Side-chain replacements in a minibinder against an acylphosphatase-like protein

The target was an acylphosphatase-like domain-containing protein from unclassified Bacteroidota.

Target sequence: MDMKKHLDILIHEDLRNTGFVFLLLKKARHLDLAGRVGYNSNGEVFIEVEGFSDQFELLVDYCKKNPNSGENTRIEILPGEVKNYYNFEMSVF

Starting minibinder: SRPRVELPPEEEAELARAAIAFYDAFLAGDRAGMERALRRAEAVLPEAVGEFRAAYGHMSPEDVGEFFEVVARVYLPPERLREVLAEARRRAGQ

A model of the two together, with the target as the first chain:
């Protein structure tokens, strides 16, 4: 039985003014994932995503293949507590 | 949770007016009107509107309306957003 999980994803690249937040939101909603996406104070992308494991892999792969990132862009993925988000929305800038 | 920013009342009102103008133009297919409304919104929210503009070329027409609403939900109270949408539909003739 798959259990709902929560991941925090941080993309260590300043992606402000690339539109990435909206592109990620579109992708996450297409995958029926719940969560939040926004930029932190350094312009790095912070994502909270909740769902089941196979859906996570597709979103993580999307983050790694972002055309505005270099191959050396560090992506940090950490488990977190499930918050039971019911949709995928944008965080405050 | 979904934090919402509390804008000063004058800025919230100006954003609401810009949002009405944007949705009215959007429903009418009026691209020049949409751009004028974005310039009004940009005076209140320069970073958020700038990010929206950067993504614009990747959006279908359906995406544009939906994602502008996603931004508006961050900065307008829910009852105000409902009023914005209702007013825009009235102007467009539903």
């Amino acid at each position: 039985m798959d259990m709902k999980k929560h991941l925090d994803i941080l993309i260590h690249e300043d992606l402000r003014n690339t539109g990435f937040v909206f592109l990620l939101l579109k992708k996450a909603r297409h995958l029926d994932l719940a969560g939040r996406v926004g930029y932190n104070s350094n312009g790095e992308v912070f994502i909270e995503v909740e769902g089941f494991s196979d859906q996570f892999e597709l979103l993580v792969d999307y983050c790694k293949k972002n055309p505005n990132s270099g191959e050396n862009t560090r992506i940090e993925i950490l488990p977190g507590e499930v918050k039971n988000y019911y949709n995928f929305e944008m965080s405050v800038f | 949770s979904r934090p919402r920013v509390e804008l000063p009342p004058e800025e919230e009102a100006e954003l609401a007016r810009a949002a009405i103008a944007f949705y009215d133009a959007f429903l009418a297919g009026d691209r020049a009107g949409m751009e004028r409304a974005l310039r009004r919104a940009e005076a209140v929210l320069p970073e958020a509107v700038g990010e929206f503009r950067a993504a614009y070329g990747h959006m279908s027409p359906e995406d544009v309306g939906e994602f502008f609403e996603v931004v508006a939900r961050v900065y307008l109270p829910p009852e105000r957003l409902r009023e914005v949408l209702a007013e825009a539909r009235r102007r467009a003739g539903q």

Every structure here, like every gain, loss or lack of change, was computed rather than measured.

Step 1. E51L+A55M+Y75F was predicted to be very damaging, and the starting design remained the running best. Binder E51 had hydrogen-bonded to target Y39 and the backbone of target N17, G19 and F20, while binder A55 lay against target G19 and F22, and binder Y75 grazed target V92. The variant could not be placed reliably. Leucine cannot make glutamate's hydrogen bonds, a plausible cause, although the other replacements may have contributed.

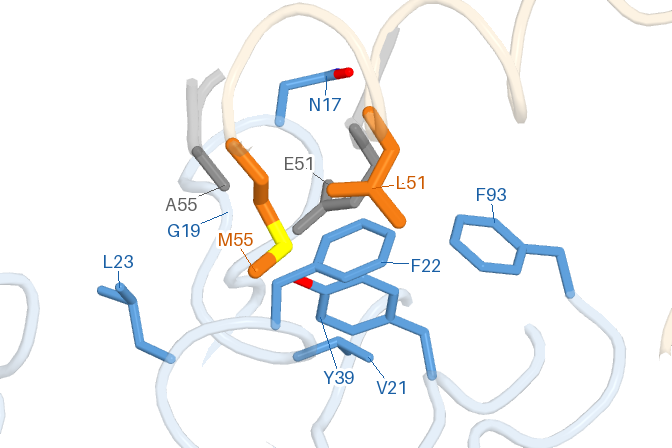
E51L+A55M overlaid on the earlier pose near target N17, G19, F22 and Y39, with old side chains gray, new ones orange and target residues blue. Only one of the repeated predictions is pictured each time, with dashes for its possible hydrogen bonds; some don't hold up in repeat predictions, and the text doesn't count them.

Step 2. V70T improved predicted binding and became the running best. On binder helix 4, valine had rested against target M90; threonine, similar in size but carrying a hydroxyl, hydrogen-bonded to target R29. Binder E47 and Y75 also gained contacts with target F93, while binder F67 lost target L25. A small polar residue seemed to suit this border between charged and nonpolar surface.

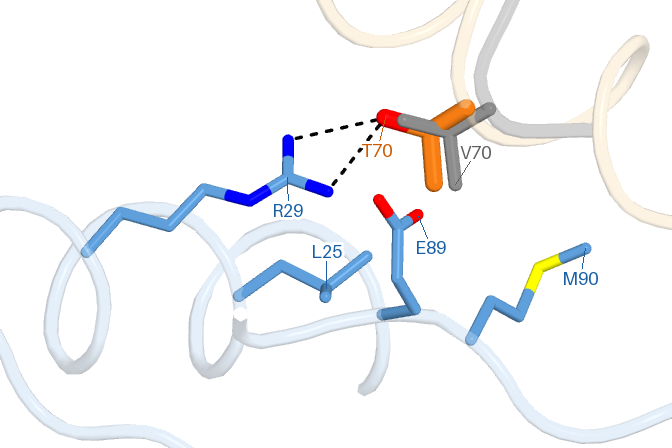
V70T beside target L25, R29, E89 and M90.

Step 3. R2K+F67H+V74I ranked far lower and was discarded. Binder F67 had lain against target F22 and K26, and binder V74 against target V92, which binder R2 only brushed. No dependable binding arrangement emerged. The more polar histidine may have been a poor partner for target F22, but its effect was not isolated.

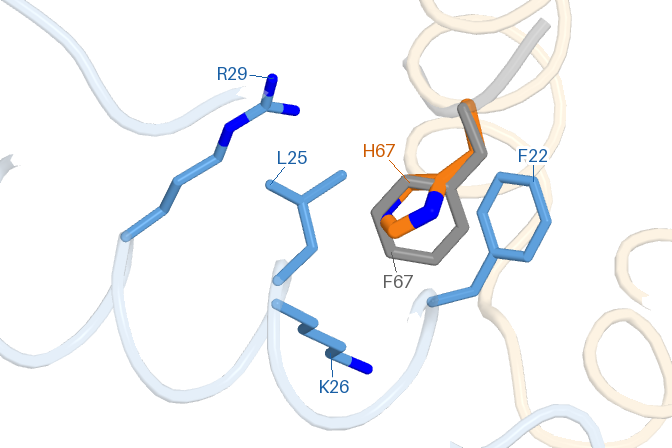
F67H among target F22, L25, K26 and R29.

Step 4. R82E greatly reduced predicted binding and was not kept. Binder R82, on helix 5, had made no lasting contact with the target, yet reversing its charge left the binder's placement uncertain. The contacts did not explain this.

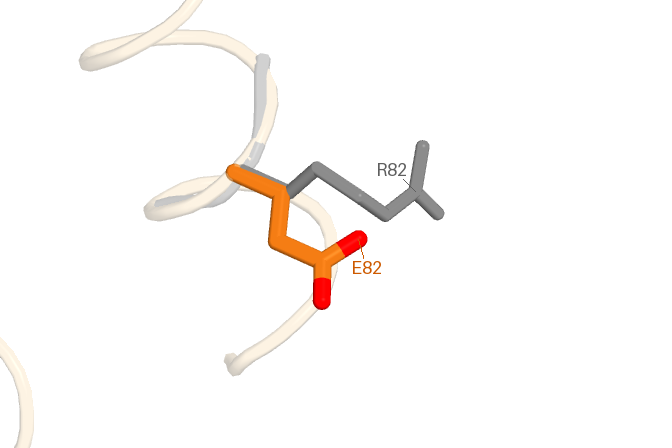
R82E overlaid on the earlier pose, with no target residue near enough to draw.

Step 5. E51L+F67G gave a much poorer predicted binder, and the V70T design stood. The pair removed both the carboxylate that bonded to the target backbone from N17 to V21 and the ring that met target F22 and K26. The variant had no trustworthy pose, and either loss could have contributed.

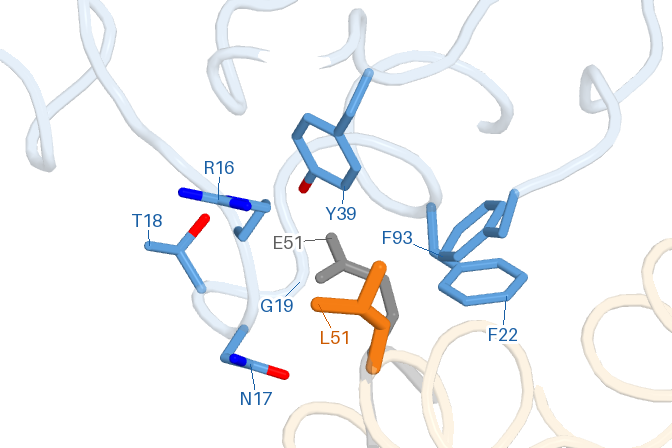
E51L superimposed on the earlier pose near target N17, G19, F22 and Y39.

Step 6. S1T+E47D+Y75W was predicted to be very harmful and was dropped. Binder S1 had no stable partner, but binder E47 had leaned on target F93, and binder Y75 had hydrogen-bonded to that residue's backbone. The new complex was too uncertain to read. Aspartate's shorter reach and tryptophan's lack of a hydroxyl may have loosened the hold on the target's C-terminus.

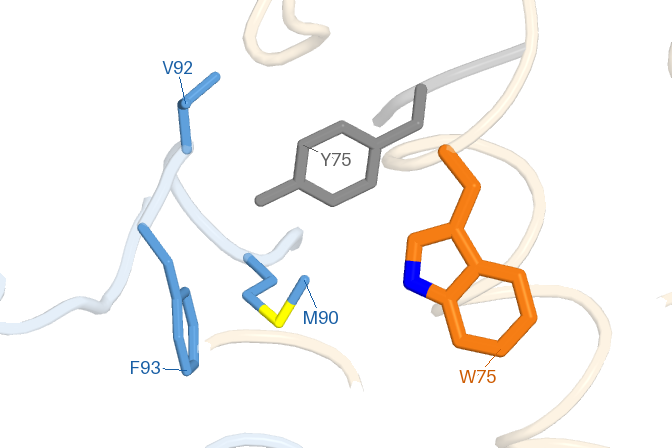
Y75W laid over the earlier pose beside target M90, V92 and F93.

Step 7. F67G alone ranked lower, leaving the running best in place. The binder's phenylalanine had pressed against target F22 and K26, whereas glycine scarcely reached F22. Lost nonpolar packing was the likely cost, and glycine's flexibility may also have weakened helix 4.

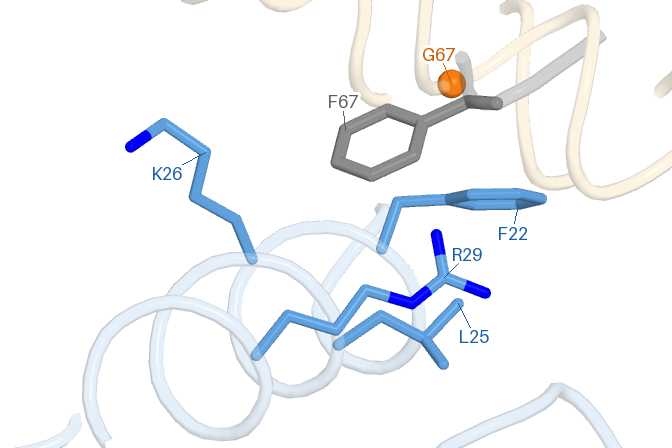
F67G opposite target F22, L25, K26 and R29.

Step 8. With F52Y, predicted binding was reduced, so phenylalanine stayed. Binder F52, on helix 3, had touched target F22; the tyrosine kept no consistent target contact, and the binder adopted a different pose. The added hydroxyl perhaps fitted poorly in the original nonpolar setting.

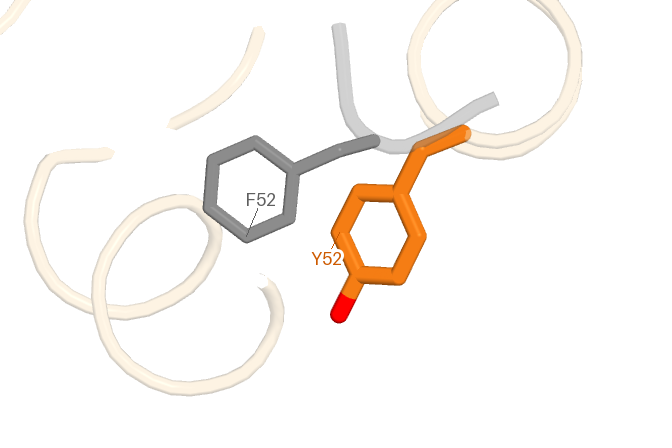
F52Y with the old binder overlaid on the new pose and no target residue close enough to draw.

Step 9. A13R+A48L+T70I ranked much lower and was set aside. Binder position 13 stayed out of contact, and position 48 shifted from target F93 to M90. Binder I70 lay against target L25 and R29 but lacked threonine's hydrogen bond. Binder E47 also lost target F93, and binder E51 lost its packing on target G19 and its bond to the F20 backbone, suggesting that added bulk had disturbed the fit of helix 3.

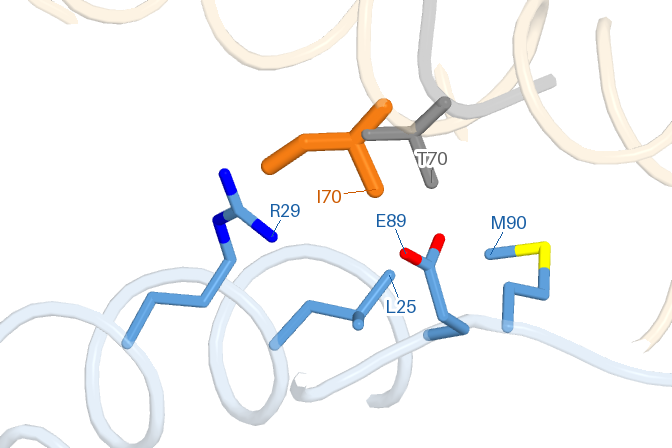
T70I beside target L25, R29, E89 and M90.

Step 10. P3E+A32E+V71I was predicted to be advantageous, and all three joined V70T in the running best. Binder I71 met target F22 and M90, as valine had, perhaps filling the space better. Binder E3 skimmed target R36, Y85 and V92, bringing a negative charge near the arginine, while binder E32 stayed out of contact. Binder A54 and M59 lost their contacts with target N17 and F22, respectively. No single replacement could be credited.

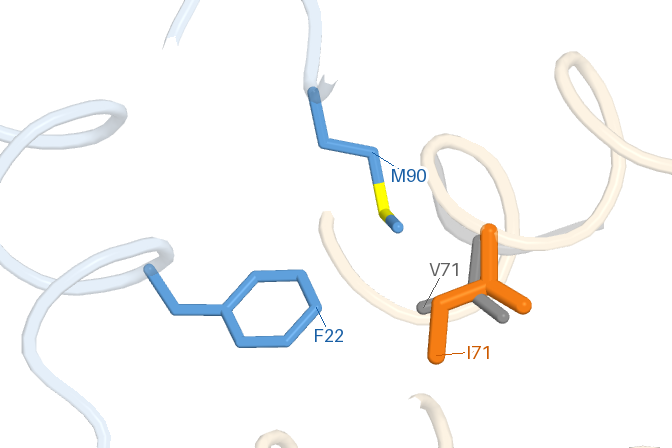
V71I with target F22 and M90.

Step 11. For E51F+D63E, predicted binding was sharply reduced, and neither was retained. Binder D63 had formed a salt bridge with target K26, and glutamate preserved that charge. Phenylalanine, however, could not reproduce the hydrogen bonds of binder E51, making it the likelier cause. With no reliable pose and two replacements, this remained an inference.

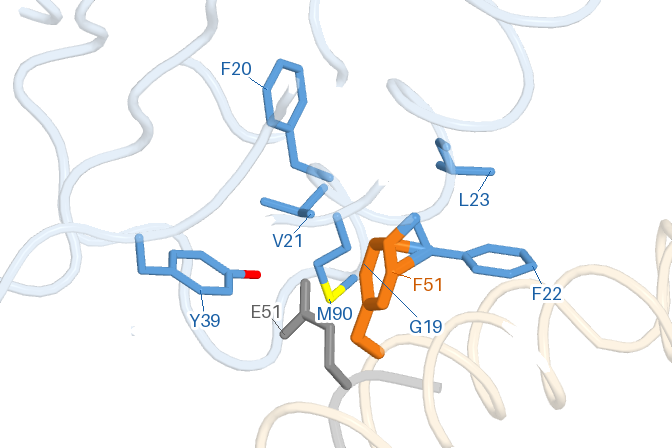
E51F among target G19, F20, V21, F22 and Y39.

Step 12. R4K+E51K was a far poorer predicted binder and was rejected. Binder R4 had only grazed target V92. At binder position 51, lysine put a positive hydrogen-bond donor where the target's backbone amides presumably needed an acceptor, which may explain why no convincing complex formed.

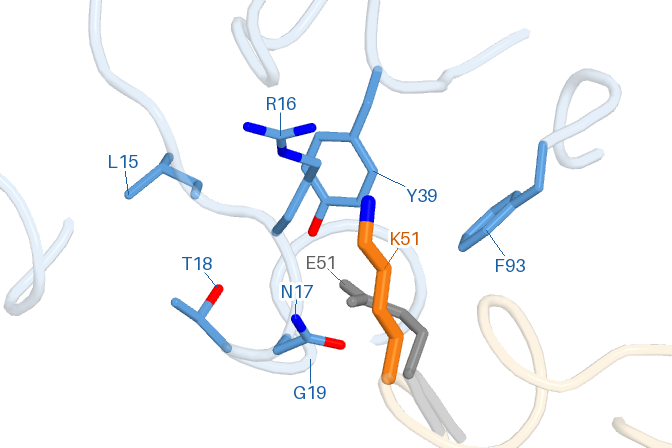
E51K overlaid on the earlier pose near target R16, N17, G19 and Y39.

Step 13. E83R was predicted to be highly damaging, so the running best stood. Binder E83, on helix 5, had no persistent target partner, yet the variant could not be positioned with confidence. As with the neighboring charge reversal in step 4, the contacts offered no explanation.

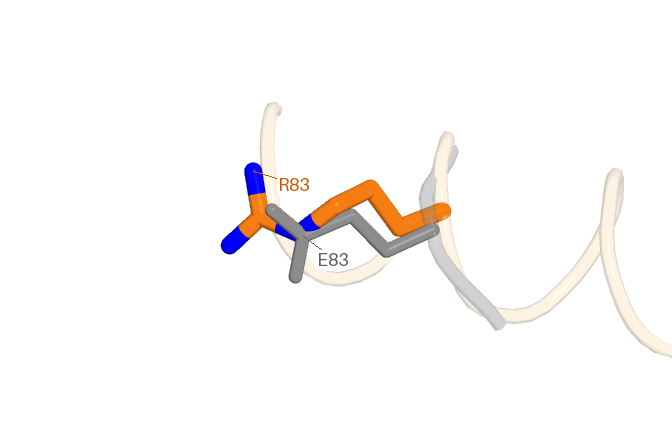
E83R superimposed on the earlier pose, with no target residue within drawing range.

Step 14. F67G, now made in the design from step 10, again ranked lower and was not adopted. Packing against target F22 and K26 dwindled to a faint touch on F22. Binder A55 and M59 picked up target L23 and F22, respectively, but binder H58 lost target L23 and binder E66 lost its salt bridge to target R29. The rearrangement apparently did not make up for the missing ring.

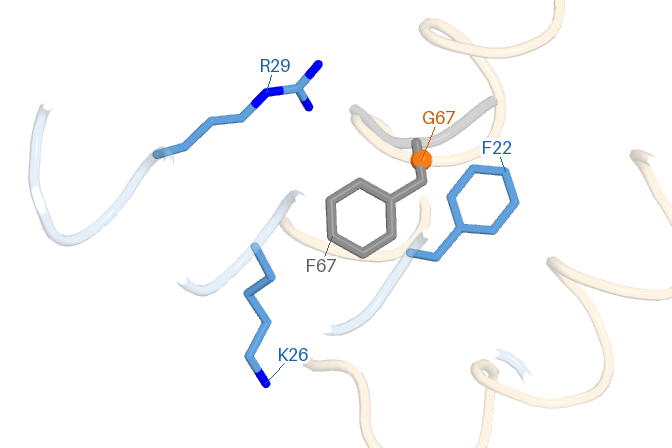
F67G facing target F22, K26 and R29.

Step 15. M34Q+A72L ranked higher, and both were carried into the running best. Neither binder position, on helices 2 and 4 respectively, engaged the target steadily before or after. An effect on the binder's own fold was possible, but the contacts did not account for the gain.

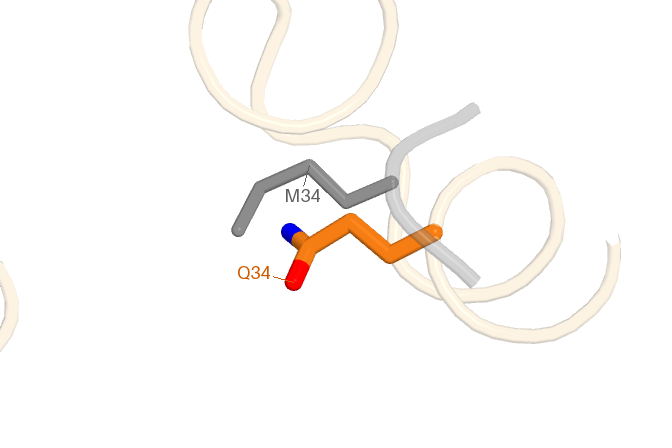
M34Q, with no target residue close enough to show.

Step 16. A55V+H58L+F67G was predicted to be severely harmful and was discarded. Binder position 55 kept target G19 but traded F22 for L23, position 58 let go of target L23, and position 67 hardly reached target F22. Binder A48 gained target F93, but binder E51 lost target V21 and binder A54 lost target T18. The drop exceeded those for F67G alone in earlier designs, suggesting an added cost from the helix 3 replacements.

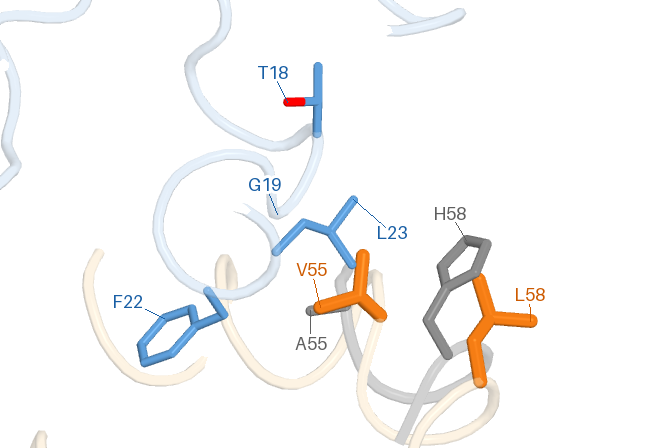
A55V+H58L beside target T18, G19, F22 and L23.

Step 17. R36E+D63I reduced predicted binding greatly and was not kept. Binder position 36 stayed away from the interface. Binder I63 still touched target K26 but could not form aspartate's salt bridge; binder A55 also lost target F22, while binder A48 gained target F93. The broken charge pair was a plausible cause, although remote charge reversals had been costly on their own.

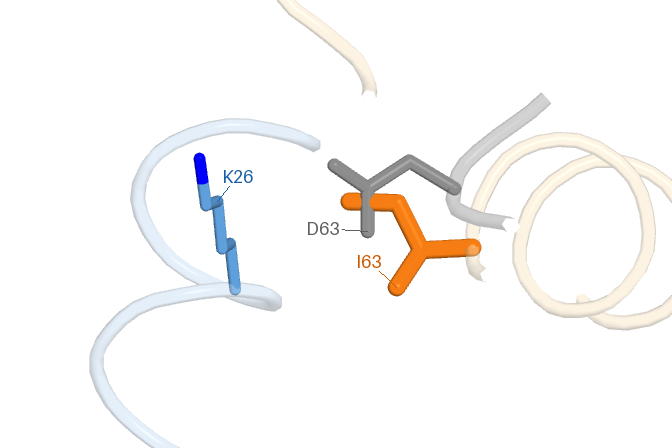
D63I next to target K26.

Step 18. V5I+D63N+R73F ranked far below the running best, which was retained. Binder V5 had rested on target V92, and binder D63 and R73 had formed salt bridges with target K26 and E89, respectively. The variant had no credible placement. Losing both charge pairs may have outweighed any relief of the repulsion between binder R73 and target R29.

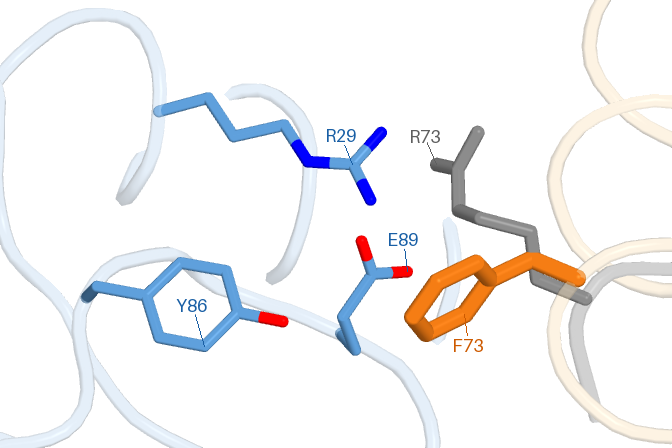
R73F laid over the earlier pose near target R29, Y86 and E89.

Step 19. E11Q+H58L+T70I produced a much poorer predicted binder and was dropped. Binder position 11 remained out of contact, and binder L58 met target L23 as histidine had. Binder I70 touched target R29 without a hydrogen bond and lost target M90. Binder E3 and A48 gained target V92 and F93, respectively, while binder A55 moved from target F22 to L23. As in step 9, the missing hydroxyl was a reasonable suspect, though not an isolated one.

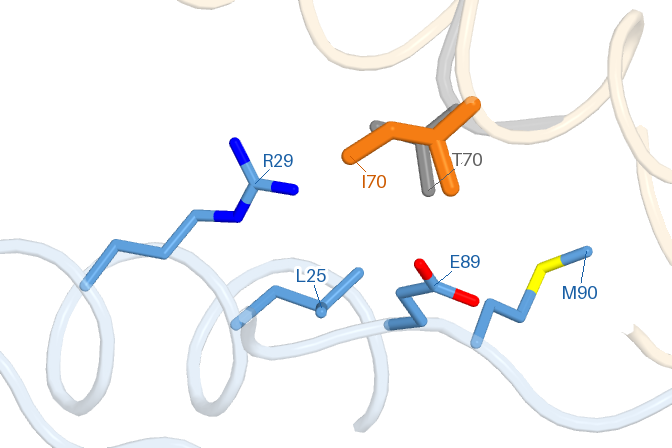
T70I with target L25, R29, E89 and M90.

The best design overall came from step 15. It carried P3E+A32E+M34Q+V70T+V71I+A72L, ranked far higher than the start and had a confidently predicted interface.

Final minibinder: SRERVELPPEEEAELARAAIAFYDAFLAGDREGQERALRRAEAVLPEAVGEFRAAYGHMSPEDVGEFFETILRVYLPPERLREVLAEARRRAGQ

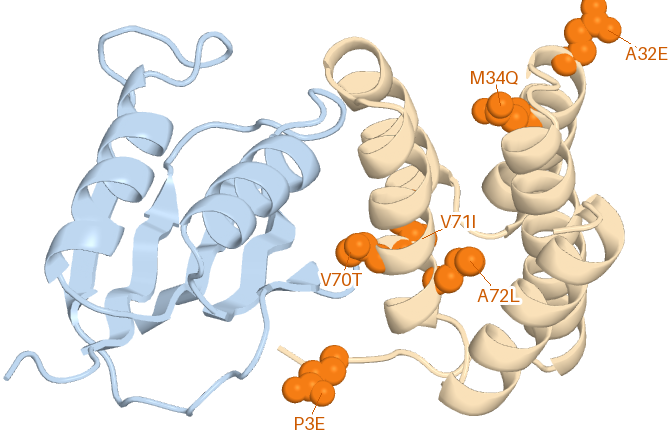
The whole final complex, with the target pale blue, the binder pale orange and side chains that differ from the start as orange spheres.

The predictions favored an interface carried by binder helices 3 and 4. On helix 3, they favored glutamate at position 51, hydrogen-bonding to target Y39 and the backbone of target N17, G19, F20 and V21. Every variant with leucine, phenylalanine or lysine there ranked far lower, although each carried other replacements. Around target F22, they favored nonpolar binder residues: phenylalanine at 52 and 67, each supported by single replacements, with a small alanine at 55 and an isoleucine at 71 that also reached target M90.

Around this patch, the predictions favored polar partners. Binder position 70 did best as threonine, bonding to target R29. Binder E3, D63, E66 and R73 formed salt bridges with target R36, K26, R29 and E89, respectively, while binder V5, E47, V74 and Y75 held the target's tail at V92 and F93.

The changes to avoid in the binder, as predicted, were removing the ring at 67 and adding a hydroxyl at 52 and, less certainly, losing the carboxylate at 51 or 63 or placing isoleucine at 70. Charge reversals at binder positions 82 and 83 were also strongly disfavored, so lying outside the interface did not make a position safe to change.